Side chains of a minibinder against asparagine synthetase

The surface this binder covers is a helix, rich in leucine and methionine, and the neighboring strand, which carries two phenylalanines. It belongs to the glutamine amidotransferase type-2 domain of rat glutamine-hydrolyzing asparagine synthetase. The binder is a helical protein of 75 residues. Nothing here rests on a binding measurement: every structure and every effect is predicted.

Target sequence: CGIWALFGSDDCLSVQCLSAMKIAHRGPDAFRFENVNGYTNCCFGFHRLAVVDPLFGMQPIRVRKYPYLWLCYNGEIYNHKALQQRFEFEYQTNVDGEIILHLYDKGGIEKTICMLDGVFAFILLDTANKKVFLGRDTYGVRPLFKALTEDGFLAVCSEAKGLVSLKHSTTPFLKVEPFLPGHYEVLDLK

Starting binder sequence: HKLLSHSEAVGVLMEFVYKNPDSKGLIDRLHKQISSQVDVKKHVDEGREFLKQYWSPKTADKIAKRFRKWLKENQ

Backbone model:
Amino acid sequence: CGIWALFGSDDCLSVQCLSAMKIAHRGPDAFRFENVNGYTNCCFGFHRLAVVDPLFGMQPIRVRKYPYLWLCYNGEIYNHKALQQRFEFEYQTNVDGEIILHLYDKGGIEKTICMLDGVFAFILLDTANKKVFLGRDTYGVRPLFKALTEDGFLAVCSEAKGLVSLKHSTTPFLKVEPFLPGHYEVLDLK
Amino acid sequence: HKLLSHSEAVGVLMEFVYKNPDSKGLIDRLHKQISSQVDVKKHVDEGREFLKQYWSPKTADKIAKRFRKWLKENQ
């Protein structure tokens, strides 16, 4: 599975869609594209490999309890059941990544990252606090890349080549770089 | 602000409809925006040629065929 997001672009919807297409064009099936209401410049995407992941829930992952949270996640969280039992979280999906939403709502991003045991990369949007969080496992087993465009929006993708294809478009990037393993990053939406 | 060429704009709409058929609200917004600048129906073939940069000719033809059906059903 591939996860990606674009934040902060002042381009119109058609140009944003072109950018999303360039990032995700290799998907064998549909990709999910979500434009977040109230943020004309926030796009989330996920492209599914039907052969590899036919039962994986569609992303962004959202649950009714936290309507302000949007999660794109790739990985395996080994201790998700233990954490679910410890805190008595009520799940709405069968996806192990749902634990990220519950932990974040309970104790914030720092505690969430510290409690997770697994291999992962994620993009988490909190529309209530107007923040985006990026996170990656300690060993960097699941890939994540970021790039800042010259016009000031942020692009994030599981694959560097998705971001490089944007570099040769109407929205040039200053630098494509891997997101550091074992780190999280907080970005304010304004 | 950057603008798309006619082929890019129509190609993007065609691909979006093909990949995201259930996103009716976004499709309507995208269609309206592009139609204000381009006669979408008249430029389907140019859109198909643009999509060949990203898709095989067979898949681009399939996208175009599905898009023409969508146009009939949605004006």

Each design is made from, and compared with, the best one so far, called the working design. At first, that is the starting binder.

What happens with p.Phe16Ile and p.Trp55Tyr, given that binder Phe16 rests on target Cys17 and Phe33, while binder Trp55 only grazes target His25 and Gly27? The pair is disfavored by the calculation. No reliable placement of the binder emerges, so contacts cannot tell us which mutation matters.

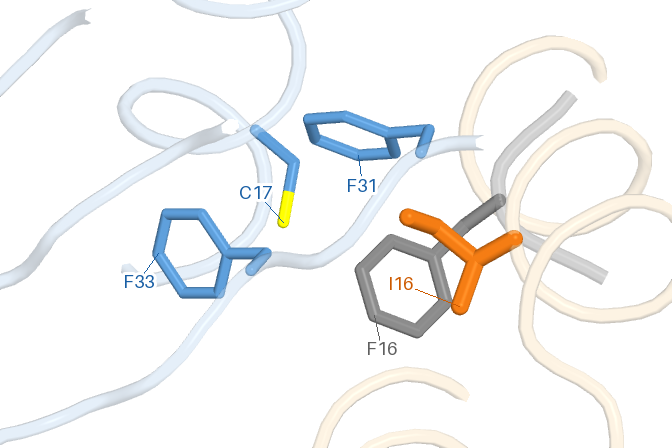
The p.Phe16Ile site, with the old side chain in gray, the new one in orange, and target Cys17, Phe31 and Phe33 in blue. Each close-up shows one of several predicted models, with close polar atoms joined by dashes; the text counts only contacts that most of the models share.

Gln33, on the binder's second helix, touches target Cys12 and hydrogen-bonds to Ser14. Tyr54, on its third, lies against target Met21, Lys22 and His25. How do p.Gln33Glu and p.Tyr54Leu fare? By the model, this design is more likely to bind, and it becomes the working design. Glu33 keeps the old bonds and adds one to the backbone of target Leu13, while Leu54 touches only target His25. A carboxylate suits the free backbone NH groups at the start of a helix, which may explain the gain, though the two mutations are not separated.

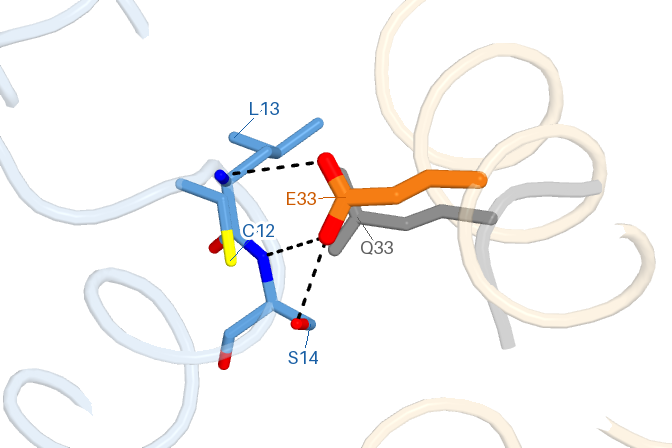
The p.Gln33Glu site beside target Cys12, Leu13 and Ser14.

Binder Ser23, in a loop, has no lasting partner, and binder Phe50 leans on target Leu18. What do the larger side chains of p.Ser23Tyr and p.Phe50Trp bring? The calculation sees little difference, and neither is kept. Tyr23 hydrogen-bonds to target Arg32 and Glu34 and lies against Arg32 and Phe33, and Trp50 adds target Met21. A bond from binder Arg29 to target Asn35 is lost, perhaps offsetting these gains.

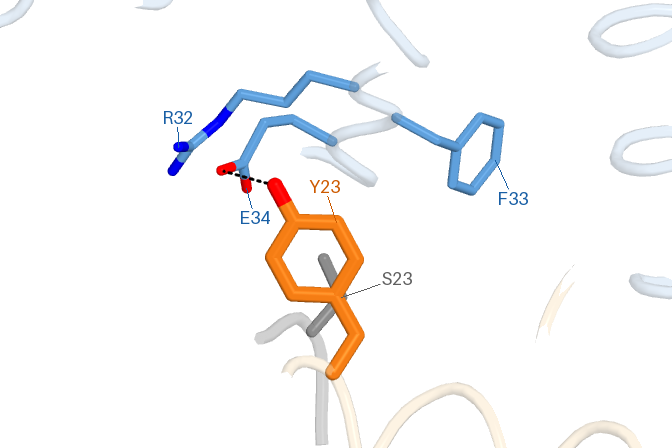
The p.Ser23Tyr site with target Arg32, Phe33 and Glu34.

Lys19, on the binder's first helix, hydrogen-bonds to the backbone of target Gly27 and Pro28 and touches Phe31. What would you expect of p.Lys19Phe? The calculation favors it, and it joins the working design. The ring settles against target Ala30 and Phe31. Nonpolar packing here seems to be worth more than the bonds of a flexible lysine.

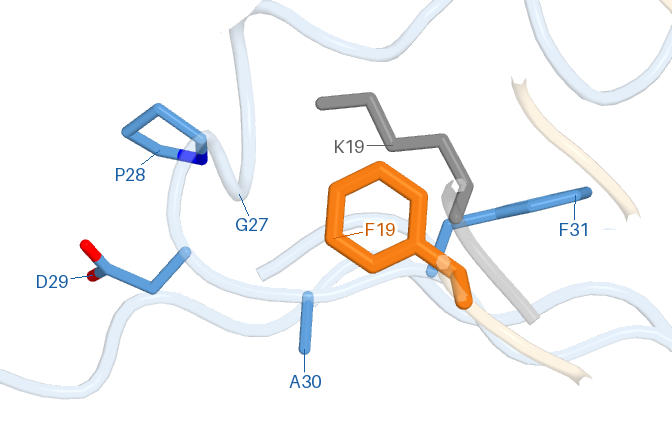
The p.Lys19Phe site along target Gly27 to Phe31.

Now take p.Lys2Arg, p.Phe16Ile and p.Ser23Asn. Binder Lys2 holds no steady contact, Phe16 meets target Cys17 and Phe33, and binder Ser23 skims target Arg32 and Phe33. Which way does the prediction go? It stays about level, so the working design stands. Arg2 and Asn23 only brush the target, while Ile16 fits against target Cys17, Met21 and Phe31, apparently replacing one hydrophobic fit with another.

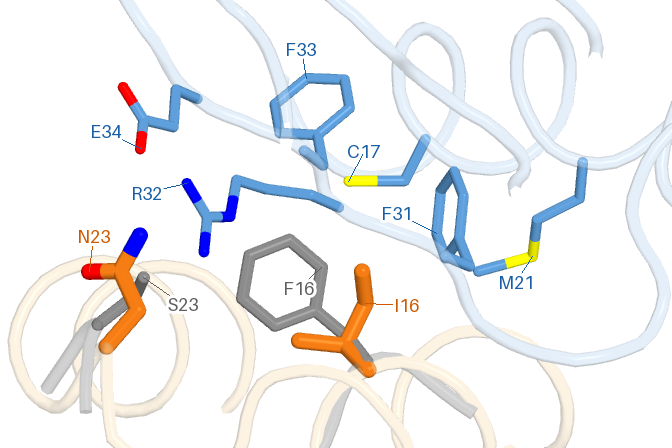
The p.Phe16Ile and p.Ser23Asn sites with target Cys17, Met21 and Phe31 to Glu34.

Binder Glu33 touches target Cys12 and hydrogen-bonds to Leu13 and Ser14. What follows from p.Glu33Met, similar in length but nonpolar? The design is far less likely to bind, by the model, and is dropped. It has no dependable docked position. Methionine cannot reproduce the carboxylate's hydrogen bonds, which suggests that they anchor the binder.

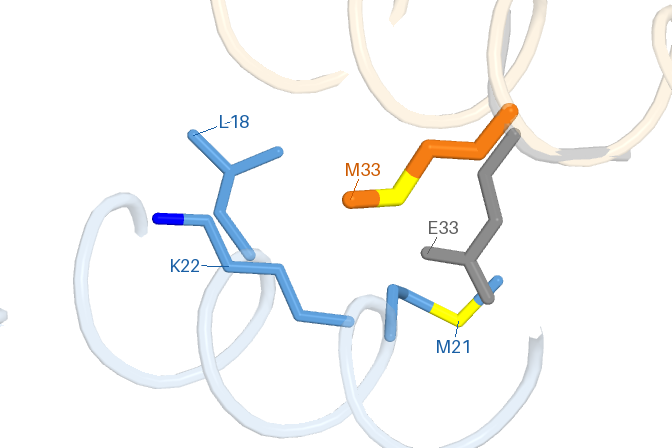
The p.Glu33Met site with target Leu18, Met21 and Lys22, the old binder overlaid on the new pose.

On the binder, Glu15 contacts target Met21, Phe19 covers target Ala30 and Phe31, and Asn20 hydrogen-bonds to the backbone of target Phe33. Where do p.Glu15Val, p.Phe19Trp and p.Asn20Trp lead? The calculation disfavors the set, and none is kept. Val15 adds target Phe31, Trp19 keeps the same partners, and Trp20 spreads over target Phe31 to Phe33 without the backbone bond. That loss, or crowding around target Phe31, could be the cost.

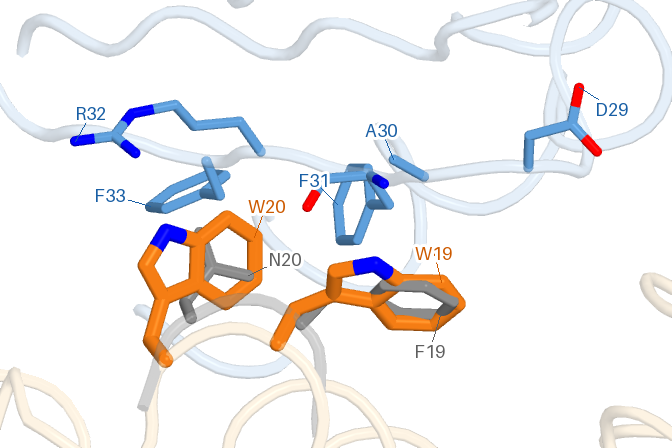
The p.Asn20Trp and p.Phe19Trp sites along target Asp29 to Phe33.

What about p.Lys2Arg and p.Phe16Ile by themselves, replacing the unengaged binder Lys2 and the ring that meets target Cys17 and Phe33? By the model, binding is about as likely as before, and the working design is unchanged. Arg2 touches target Cys12, and Ile16 meets target Cys17, Phe31 and Phe33. In this background, binder position 16 does not appear to need an aromatic ring.

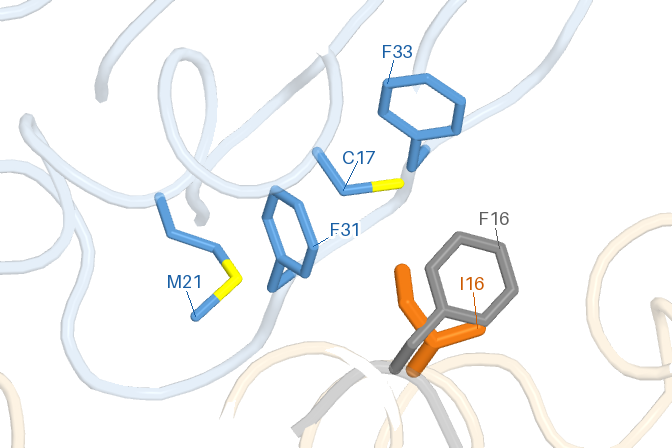
The p.Phe16Ile site among target Cys17, Met21, Phe31 and Phe33.

Binder Val12 sits on target Leu18 and Met21, binder Leu26 on target Leu13 and Asn35, and binder Glu33 bonds to the start of the target helix. How does the model take p.Val12Asn, p.Leu26Gln and p.Glu33Trp? This design is strongly disfavored and set aside, with no trustworthy placement on the target. Two nonpolar side chains turn polar and the carboxylate disappears, and any of these changes could contribute.

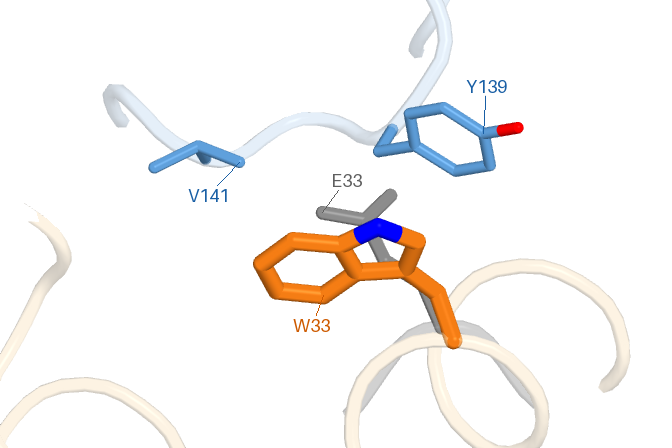
The p.Glu33Trp site with target Tyr139 and Val141, the old binder overlaid on the new pose.

Binder Ile34 rests against target Ser14. What does removing one carbon, with p.Ile34Val, do? The calculation has no real preference, and the working design keeps isoleucine. Val34 hardly reaches target Ser14, so that contact probably contributes little.

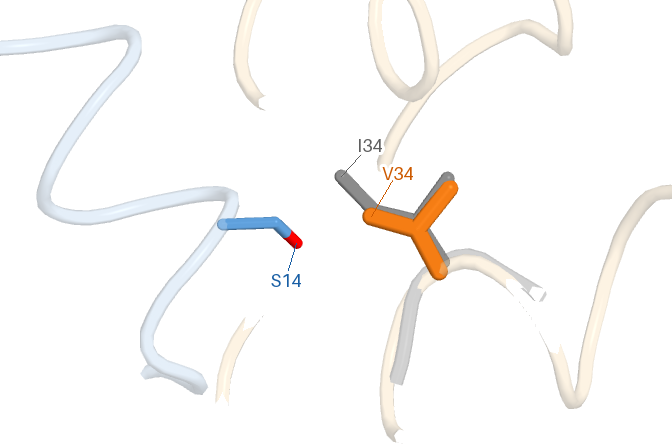
The p.Ile34Val site next to target Ser14.

Consider two binder loop residues: Asn20, bonded to the backbone of target Phe33, and Trp55, lying on target Ala24 and Pro28. What comes of p.Asn20Trp with p.Trp55Val? Binding becomes much less likely, by the model, and both are discarded. The binder shifts, with Trp20 against target Ala24 and Phe31 and Val55 just grazing target His25. Binder Phe16 loses target Phe33, and binder Phe19 loses target Ala30. One or both of the original loop residues may hold the first helix in register.

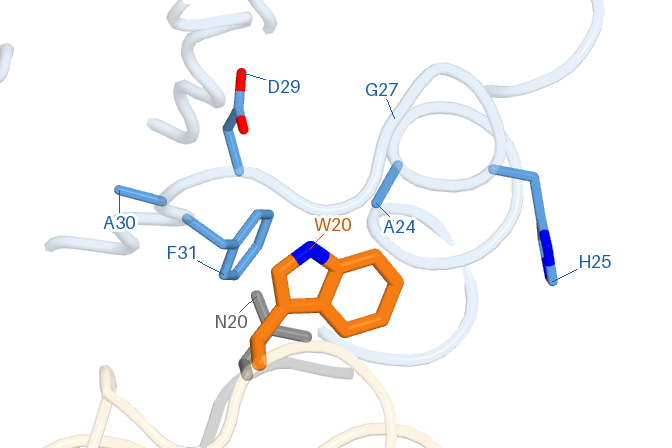
The p.Asn20Trp site with target Ala24, His25, Gly27 and Asp29 to Phe31, the old binder overlaid on the new pose.

Suppose charges are rearranged by p.Phe19Glu, p.Glu33Gln and p.Trp55Arg. The old binder residues contact, respectively, target Ala30 and Phe31, Cys12 to Ser14, and Ala24 and Pro28. What is your guess? The combination is disfavored by the calculation and goes no further. Glu19 keeps only target Phe31, Gln33 bonds to target Ser14 but not Leu13, and Arg55 moves to target His25. Binder Asn20 also loses its backbone bond. Poorer nonpolar cover and lost hydrogen bonds may share the blame.

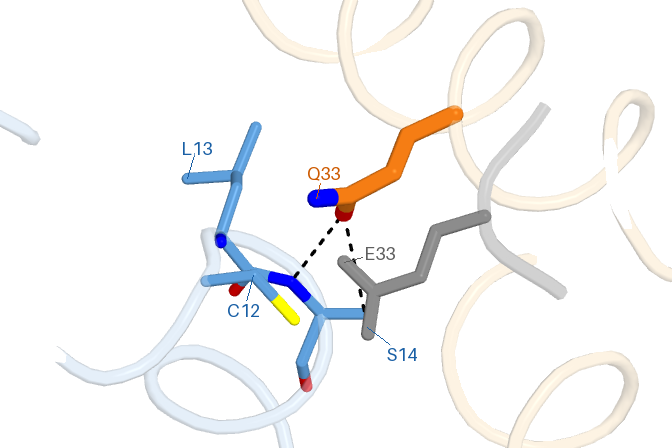
The p.Glu33Gln site beside target Cys12, Leu13 and Ser14.

With binder Glu15 on target Met21, and binder Phe19 on target Ala30 and Phe31, how do p.Glu15Met and p.Phe19Trp compare? The model rates this design less likely to bind, so neither stays. Met15 adds target Phe31, and Trp19 adds target Asp29. Both designs that pair Trp19 with a hydrophobic replacement reaching target Phe31 from position 15 lose ground, hinting at limited room. Binder Lys2 also comes near the like charge of target Lys167, another possible cost.

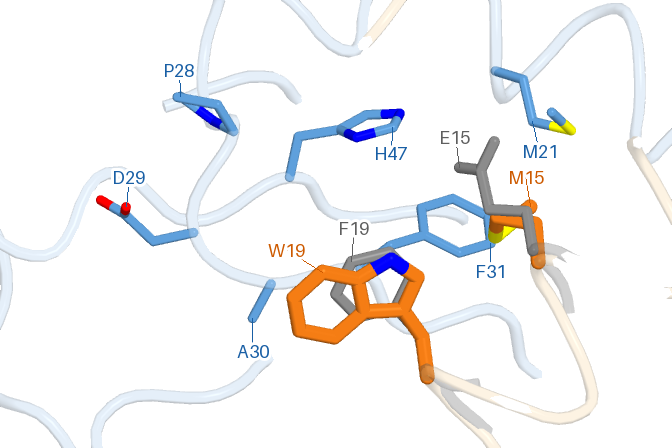
The p.Phe19Trp and p.Glu15Met sites with target Met21, Pro28 to Phe31 and His47.

Binder Lys2 has no regular partner, Glu15 touches target Met21, and binder Ile34 touches target Ser14. What results from p.Lys2Arg, p.Glu15Ala and p.Ile34Val? The calculation strongly favors this design, which becomes the working design. Ala15 still meets target Met21, while Arg2 and Val34 make little or no contact. Binder Trp55 now reaches target Met21 and hydrogen-bonds to the backbone of target Pro28. The mutations at 2 and 34 change little in earlier designs, so one inference is that the small alanine lets Trp55 settle closer. But p.Glu15Ala is never tested alone, and the gain belongs to the three together.

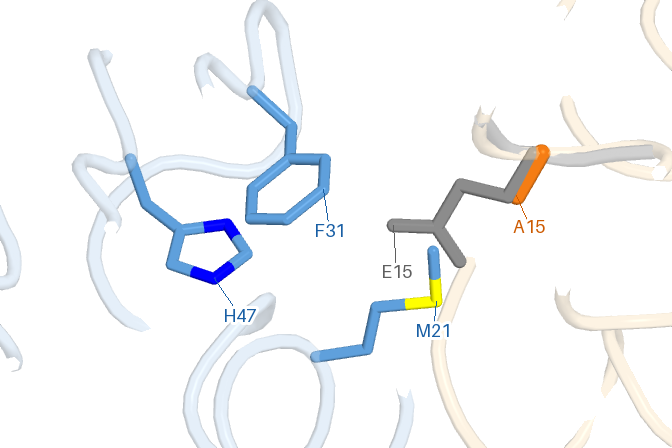
The p.Glu15Ala site with target Met21, Phe31 and His47.

This last design is the best of the series, far more likely to bind than the start, by the model, and its interface is predicted with confidence. It carries p.Lys2Arg, p.Glu15Ala, p.Lys19Phe, p.Gln33Glu, p.Ile34Val and p.Tyr54Leu.

Final binder sequence: HRLLSHSEAVGVLMAFVYFNPDSKGLIDRLHKEVSSQVDVKKHVDEGREFLKQLWSPKTADKIAKRFRKWLKENQ

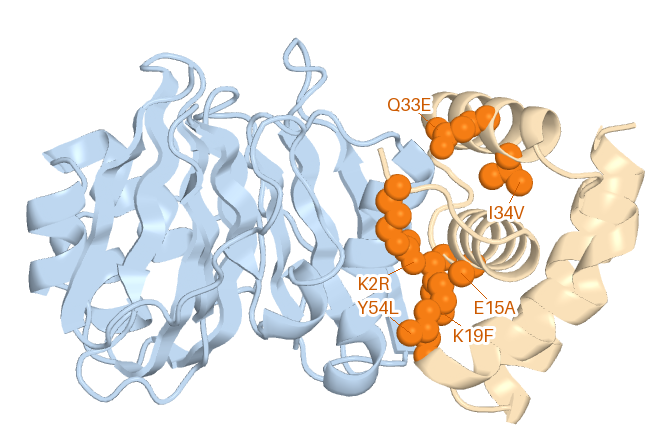
The whole final complex, with the target in pale blue, the binder in pale orange, and side chains that differ from the start as orange spheres.

What, then, does this target want? The predictions favor a nonpolar center, with binder Val12, Phe16, Leu26 and Leu30 against the target helix and binder Phe19 on target Ala30 and Phe31. Around that center they favor hydrogen bonds to the target backbone: from binder Glu33 at the start of the helix, from Asn20 along the strand, and from Trp55 at target Pro28. The best design has a small side chain at binder position 15, while positions 2, 23, 34 and 50 tolerate the changes tried, as does 16 once Glu33, Leu54 and Phe19 are present.

The predictions argue most directly against a nonpolar residue at binder position 33. From combined mutations, they also discourage tryptophan at 19 or 20, polar residues at 12 and 26, and replacing Trp55. Bulk added merely to touch more of the target brings no predicted gain.